The target is the multifunctional methyltransferase subunit TRM112-like protein from Pelagomonadales: MRLLTLNTLKCTRKDVTDGRLRLVATKVEVRQNSEFDAEFLEHVLPTLEWPSLVASASTVGVTLPPALDDALRGDEAFLRALQHVLFDVHVIEGQLVCEESGQTFPIEEGRPNMMLDEGLL

The starting design is a minibinder of 91 residues: QKLERELLKEFLRSMKYINSHGDKDNRKFLRAFMTLVYDVLTDSDLTKEEKIKEISKIRKYVEKKFKKNKKEVAIFMKMIRNMMDYLEKIQ

In silico complex, binder last:
């Protein structure tokens, strides 16, 4: 699971309001990425929940700026670090924990399972 | 590279469409499962056949969950089709 995926995911229980997920990573791999693509990152950047990305990056040992200012949008060194943290870091094993409900979703073989038993949806 | 950027644009369009046309109570669910579709489609460790299989599991789960909500099912299936059609053109 990439951190871009986590940044977009929410708890799928119908009885939660916010659905924020906390990462518990038990196995992480850093993979070599493809060529740098600044235009791609410029499309992604405004869609990110930044405080959540800072938190998940910290969980996997990556430090991001705590605030996203406009000067960073044109900073190639920042954009390269952002591409790396979004796409190169892979959570292979662990779980996602809904902060509101305590519901867990396993991460196995690099994929989160967001499917619940029928009674919990 | 170009594939991932075009799939990202289609994914982001899908997320915006769900927010604009989906039921407010179901948006979190539909967005979560659309995110999983995008994750499968961009997974370099999966073959085309494996991607189709994983997306079929997601489709069946959403169809089962929203049997009574034809609008939500139609929104979700339209977005999957758009992303899958894009992938077919490139492969």
């Amino acid at each position: 699971m990439r951190l871009l995926t986590l940044n977009t995911l929410k708890c799928t229980r119908k009885d939660v309001t916010d659905g924020r997920l906390r990462l518990v990573a038990t196995k992480v791999e850093v993979r070599q990425n493809s060529e740098f693509d600044a235009e791609f990152l410029e499309h992604v950047l405004p869609t990110l929940e930044w405080p959540s990305l800072v938190a998940s990056a910290s969980t996997v040992g990556v430090t991001l700026p705590p605030a996203l200012d406009d000067a960073l949008r044109g900073d190639e060194a920042f954009l390269r670090a952002l591409q790396h943290v979004l796409f190169d870091v892979h959570v292979i094993e662990g779980q996602l924990v809904c902060e509101e409900s305590g519901q867990t979703f396993p991460i196995e073989e690099g994929r989160p399972n967001m499917m619940l038993d029928e009674g919990l949806l | 590279q170009k594939l991932e950027r075009e799939l990202l644009k289609e994914f982001l369009r899908s997320m915006k469409y769900i927010n604009s046309h989906g039921d407010k109570d179901n948006r979190k669910f539909l967005r979560a499962f659309m995110t999983l579709v995008y994750d499968v489609l961009t997974d370099s460790d999966l073959t085309k056949e494996e991607k189709i299989k994983e997306i079929s599991k997601i489709r069946k789960y959403v169809e089962k969950k929203f049997k009574k909500n034809k609008k939500e099912v139609a929104i979700f299936m339209k977005m999957i089709r758009n992303m899958m059609d894009y992938l077919e053109k490139i492969q």

Every structure here is modelled, and every effect on binding is a computed judgment of the modelled interface, not a measurement.

Let's look at the site. Binder helix 1 lies against target F40, H43, V44 and T47, with the acidic D37 and E39 alongside. Helix 2 crosses target T5 and T8 and the loop running from L9 to D18, and reaches M114 and M115, where helix 3 joins in. At the rim, binder aspartates pair with target R2, R31 and R111. Each mutant is made from, and compared with, the best design so far, which we call the parent sequence.

We begin with F11K/A32F. Binder F11, in helix 1, rests on target T8, while A32, in helix 2, only grazes target L9, K10 and T12. The result is a large predicted loss. The lysine hardly reaches T8, the phenylalanine presses on target L9 and M114, and the binder shifts position. The ring may be too bulky here, though the lost contact at position 11 could also matter.

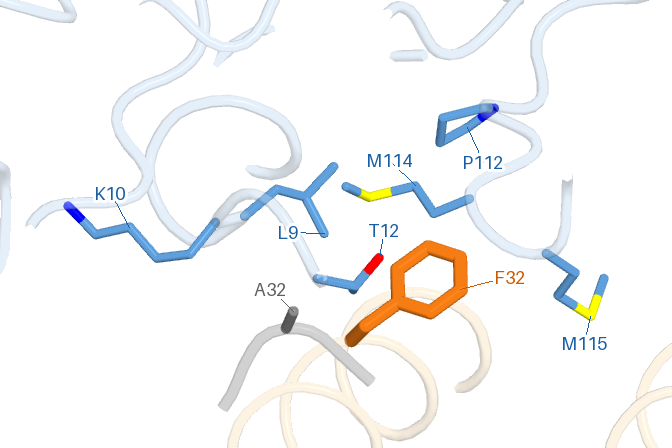
A32F is shown with the old side chain in gray, the new one in orange, and target residues including L9, K10, T12 and M114 in blue. These views use one predicted model apiece and draw its polar contacts as dashes; some don't hold up in repeat predictions, and the text doesn't count them.

Now take K28R/A32T, both in helix 2. Binder K28 lies along target K10, V16 and D18 and hydrogen bonds to the V16 backbone, and A32 skims the same loop. This mutant comes out ahead in the prediction and becomes the parent sequence. The arginine bonds to the backbone of target C11, R13 and V16, while the threonine bonds to the K10 backbone and sits against T12 and M114. Both plausibly help by satisfying the loop's exposed backbone, but we cannot divide the credit.

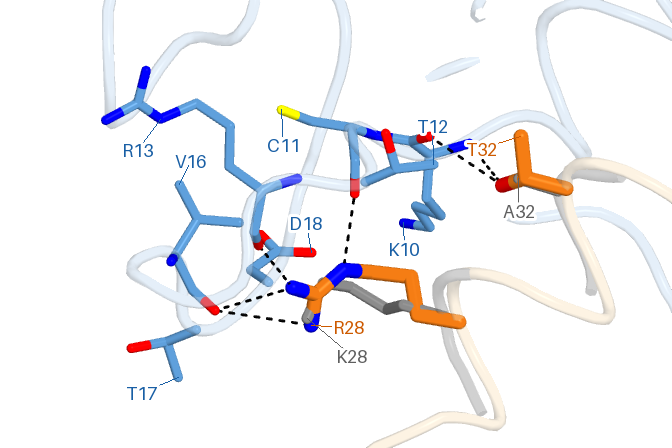
K28R/A32T is shown beside target K10, C11, T12, R13 and V16.

In Q1H/E54K, the binder's first residue starts out hydrogen bonded to target S34, and E54, in helix 3, brushes target R111. Predicted affinity is about the same. The histidine stays against S34 and the lysine puts a like charge near R111, so these peripheral positions appear forgiving.

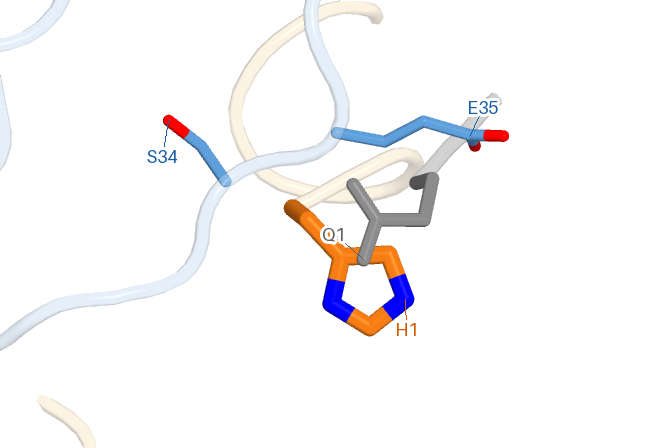
Q1H is shown with target S34 and E35.

T32Q/K64M replaces the threonine bonded to target K10 and a helix 3 lysine that skims target L120 and L121. Predicted affinity decreases sharply. The glutamine keeps the K10 bond but leaves target T12 and M114, and binder R28 loses its bonds to target R13 and V16. The methionine finds no lasting partner. As with phenylalanine, a larger residue at 32 may disturb the fit against the loop.

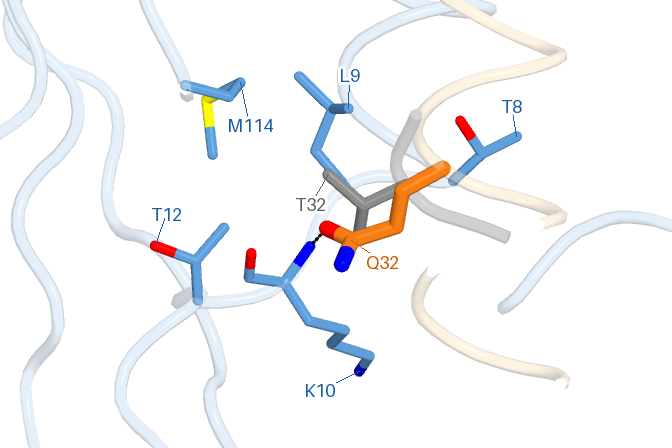
T32Q appears with target L9, K10, T12 and M114.

Next is R5K/T35A. Binder R5, in helix 1, forms a salt bridge with target D37 and leans on F40; binder T35, in helix 2, contacts target T5, T8 and L9. The predicted effect is neutral. Lysine does what arginine did, and alanine gives up most of the threonine's packing, which suggests that this packing is dispensable.

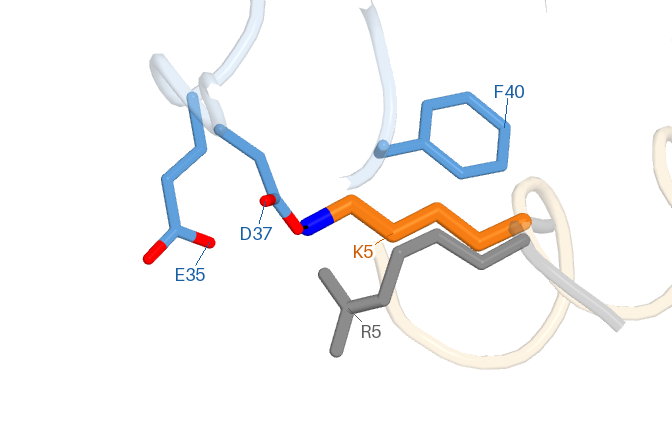
R5K is shown near target E35, D37 and F40.

Q1D/F29L changes the glutamine bonded to target S34 and a helix 2 ring that rests on target T12. The prediction hardly moves. The aspartate just reaches target E35, and the leucine only brushes C11, T12 and K14, so neither original contact seems essential.

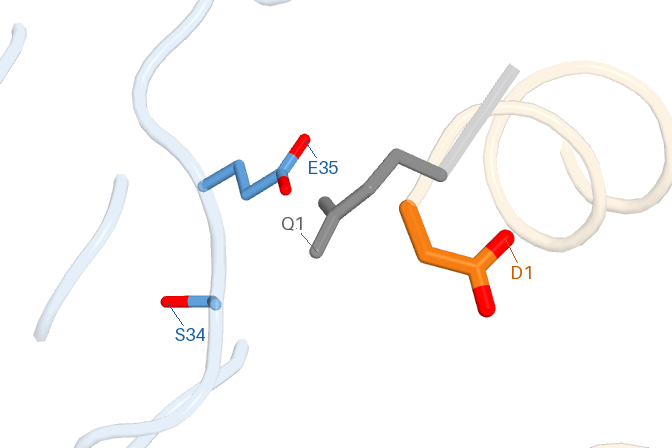
Q1D appears beside target S34 and E35.

Consider F11I/E54K. In the parent sequence, F11 lightly touches target T8, and E54 does the same with target R111. This mutant comes out behind in the prediction. The isoleucine makes no consistent contact, and the lysine sits near the positive R111. Since E54K is tolerated alongside Q1H, suspicion falls on position 11, although so faint a contact explains little.

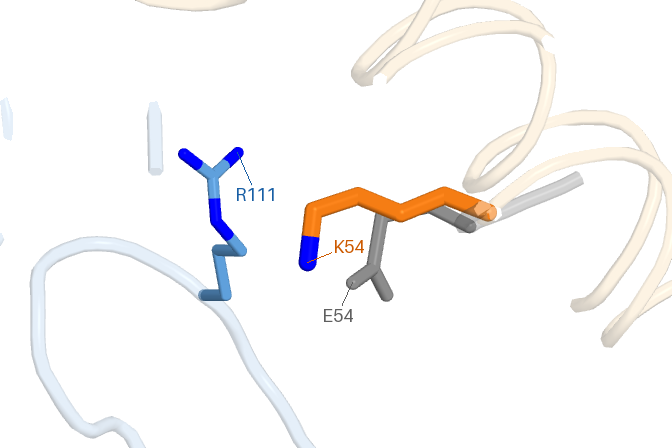
E54K is shown with target R111.

F29L/F33I replaces two helix 2 rings, the first lying on target T12 and the second on target M114 and M115. Predicted affinity holds steady. Leucine still covers T12, while isoleucine has no stable contact with the target. Apparently neither position has to be aromatic.

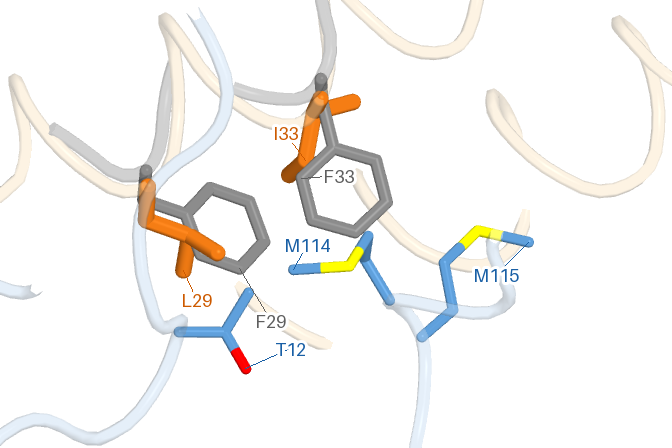
F29L/F33I appears with target T12, M114 and M115.

In S14A/F29L, the helix 1 serine has no regular partner on the target, and the phenylalanine again starts on target T12. There is no clear predicted gain or loss. The alanine stays out of the interface and the leucine keeps the T12 contact, which is probably why little changes.

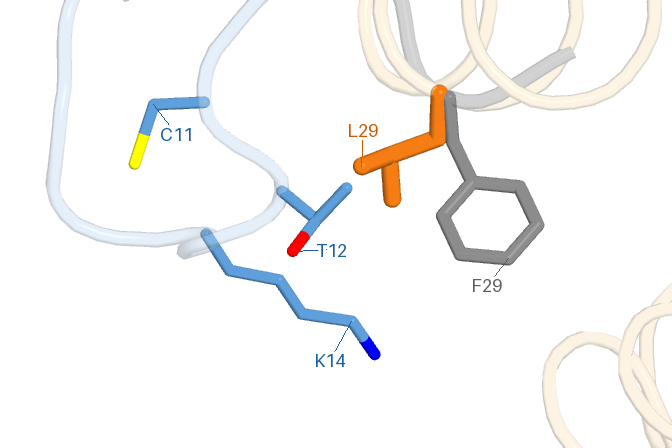
F29L is shown near target C11, T12 and K14.

We turn to L8Y/F33M. Binder L8, in helix 1, sits on target F40 and V44, and binder F33 on target M114 and M115. Predicted affinity increases, and both replacements enter the parent sequence. The tyrosine spreads across target L4, F40, H43 and V44 and hydrogen bonds to T47, whereas the methionine only grazes T12 and M114. The tyrosine is the likelier contributor, with a ring for the hydrophobic patch and a hydroxyl for its polar edge, but it is not tested alone.

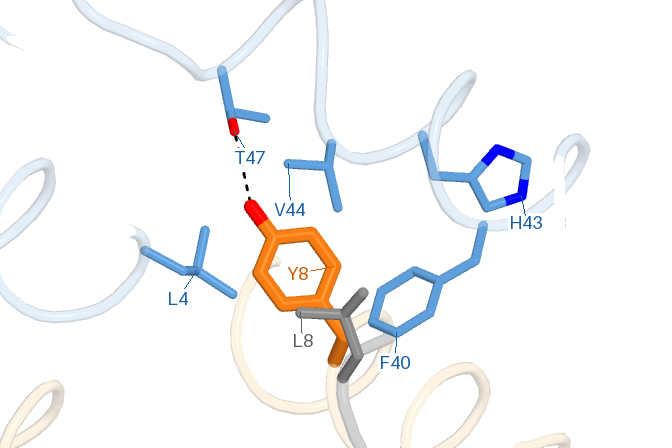
L8Y is shown among target L4, F40, H43, V44 and T47.

D43N/E54Q neutralizes two binder acids: D43, a loop residue paired with target R111, and E54, which brushes that arginine. The mutant is level with the parent sequence in the prediction. Both amides touch R111 only lightly. The salt bridge seems expendable, perhaps because exposed charges are already well satisfied by water.

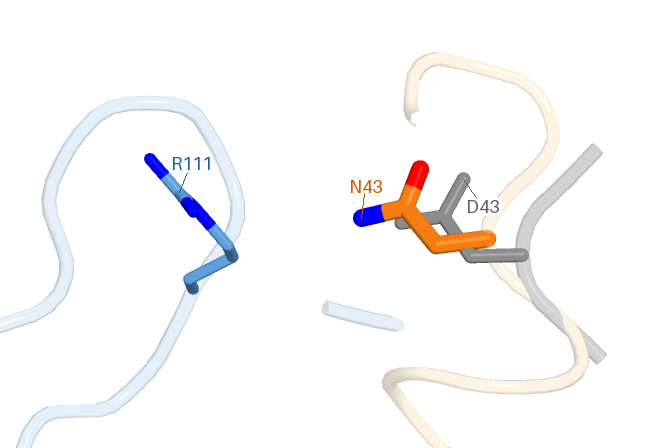
D43N appears beside target R111.

Now R5K/V40I. Binder R5 lies against target D37, E39 and F40, pairing with D37, and binder V40, in helix 2, just reaches target R111. The predicted effect is strongly negative. Lysine keeps the salt bridge but leaves E39, isoleucine has no lasting contact, and binder D39 loses its hydrogen bond to target T5. R5K is tolerated in an earlier parent sequence, so extra bulk at 40 may be unsettling helix 2, but the contacts do not explain so large a loss.

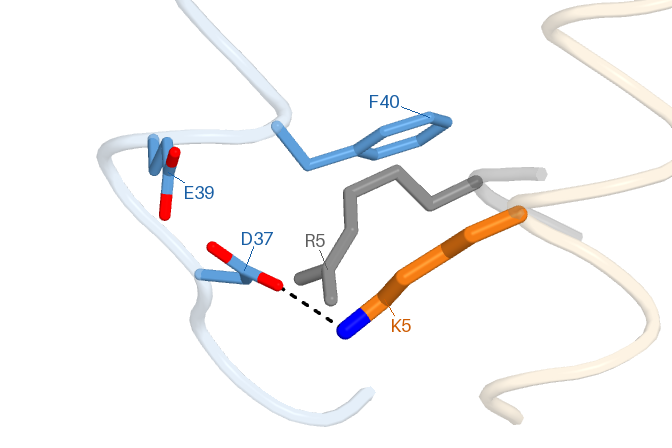
R5K is shown with target D37, E39 and F40.

Y8R/Y61I replaces two binder tyrosines. Y8 fills the patch around target F40 and bonds to T47; Y61, in helix 3, contacts target M115 and L121 and bonds to the L116 backbone. We get a predicted loss. The arginine keeps F40 but turns to pair with target D37, abandoning the rest of the patch, while the isoleucine lies on target M114 and M115 without the backbone bond. A salt bridge is probably a poor exchange for the ring's packing at position 8.

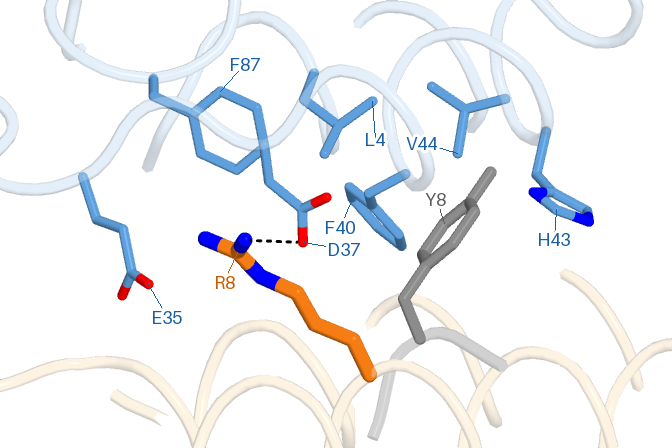
Y8R appears with target L4, D37, F40, H43 and V44.

R5N/D43E alters the binder residues that form salt bridges with target D37 and R111, respectively. Predicted affinity decreases. The asparagine hydrogen bonds to D37 and touches target F40 but not E39, and the glutamate switches to target R31. Other mutants give up either salt bridge without penalty, so the short reach at 5 or the redirected acid at 43 may matter more.

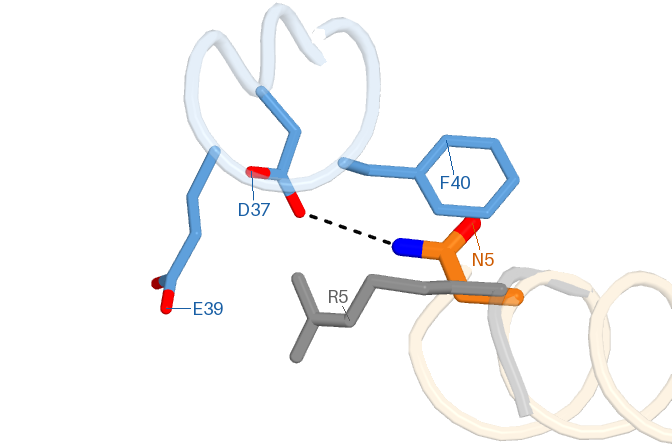
R5N is shown beside target D37, E39 and F40.

In Q1N/D45W, binder Q1 now skims target D37, and the binder's loop residue D45 pairs with target R31. The prediction is essentially unchanged. The asparagine remains marginal, and the tryptophan lies against R31, where packing may stand in for the charge pair.

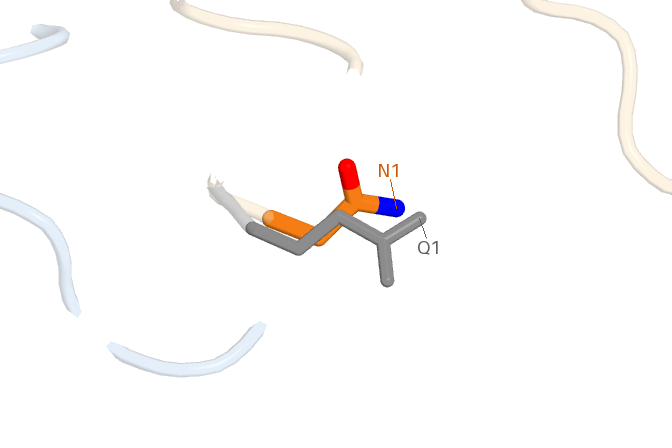
Q1N is shown with no target residue close enough to be drawn.

R28L/F29Y takes us to the target loop, where binder R28 bonds to the backbone of C11, R13, V16 and T17, and binder F29 rests on T12. The predicted effect is negative. The tyrosine preserves the T12 contact, but the leucine can only lean on target K10 and D18. Its side chain has no hydrogen bond donors, so the missing backbone bonds are the likely cause.

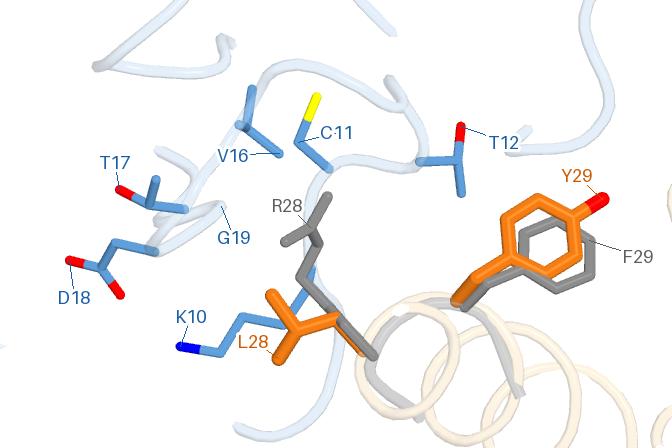
R28L/F29Y appears with target K10, C11, T12, V16, T17 and D18.

R5I/Y8S changes the arginine paired with target D37 and the tyrosine that spans the F40 patch. In the prediction, it falls behind the parent sequence. The isoleucine touches target E35, D37 and F87 without a salt bridge, the serine retains only F40, and binder L12 comes off target T47. Serine is probably too small to cover this surface, though both replacements may contribute.

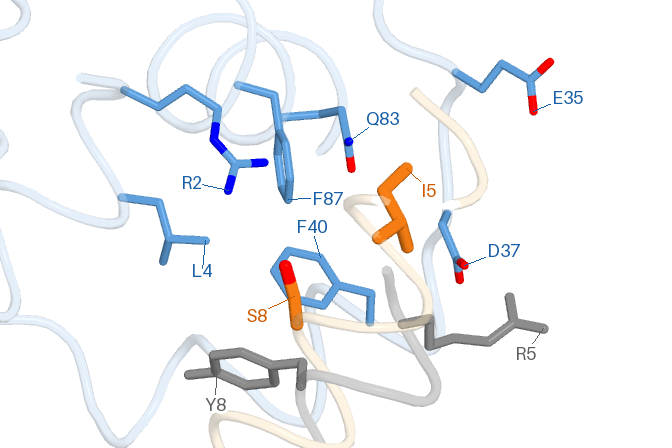
R5I/Y8S is shown near target L4, E35, D37, F40 and F87.

With L46A/Y61V, we replace a loop leucine that grazes target R111 and the tyrosine that meets target M115, L116 and L121. Predicted affinity stays about where it is. The alanine still grazes R111, and the valine keeps only M115. The backbone bond from position 61 therefore looks optional, which points to position 8 as the trouble in Y8R/Y61I.

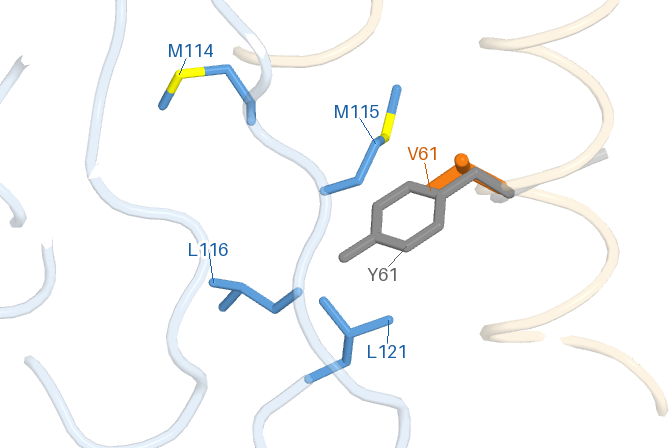
Y61V appears with target M114, M115, L116 and L121.

R5Y/L46F again changes the arginine paired with target D37 and the leucine near target R111. The two designs are about even in the prediction. The tyrosine lies along target E39, F40 and H43 and hydrogen bonds to H43, while the phenylalanine settles against R111. These contacts may make up for the missing salt bridge.

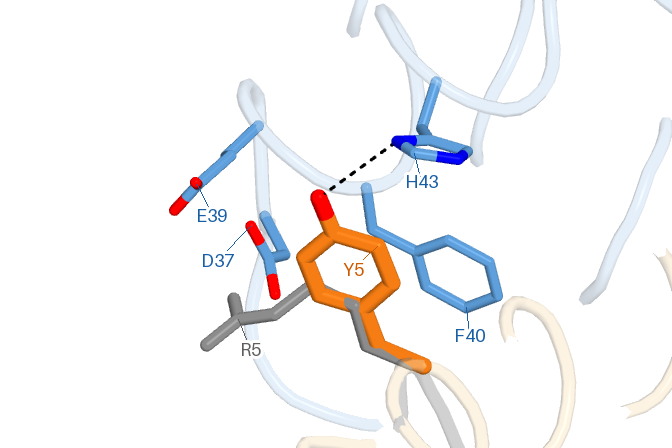
R5Y is shown with target D37, E39, F40 and H43.

The best design overall carries L8Y/K28R/A32T/F33M, has a confidently modelled interface, and comes out far ahead of the starting design in the prediction: QKLERELYKEFLRSMKYINSHGDKDNRRFLRTMMTLVYDVLTDSDLTKEEKIKEISKIRKYVEKKFKKNKKEVAIFMKMIRNMMDYLEKIQ

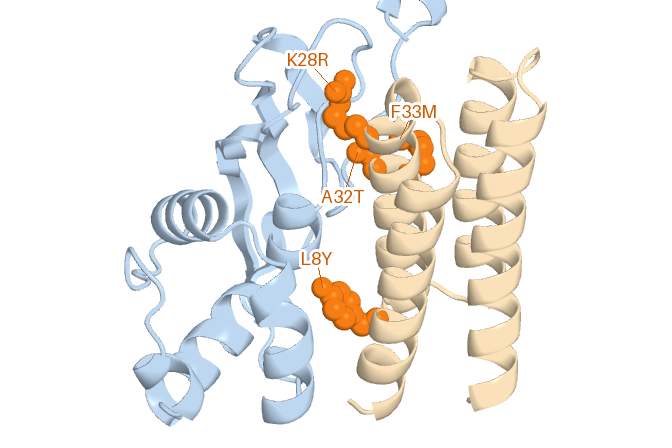
The final complex is shown with the target in pale blue, the binder in pale orange, and the side chains that differ from the start as orange spheres.

So what does this target want from a binder? The predictions favor two anchors. On helix 1, they favor a tyrosine at position 8, covering target L4, F40, H43 and V44 and bonding to T47. On helix 2, they favor hydrogen bond donors for the target backbone from K10 to T17: a long arginine at 28 and a compact threonine at 32. Binder L36 and D39 sit against target L9 and T5, respectively, but are never varied, so their importance is untested.

Around these anchors, binder position 5 does well in the predictions with arginine or tyrosine, both long enough to lie along target E39 and F40, while the evidence for lysine is mixed. Binder positions 1, 29, 33, 45, 46, 54 and 61 each tolerate some change.

Because the replacements come in pairs, what to avoid is an inference. The predictions disfavor phenylalanine or glutamine at binder position 32, leucine at 28, and arginine or serine at 8, and they suggest leaving binder F11 and V40 as they are.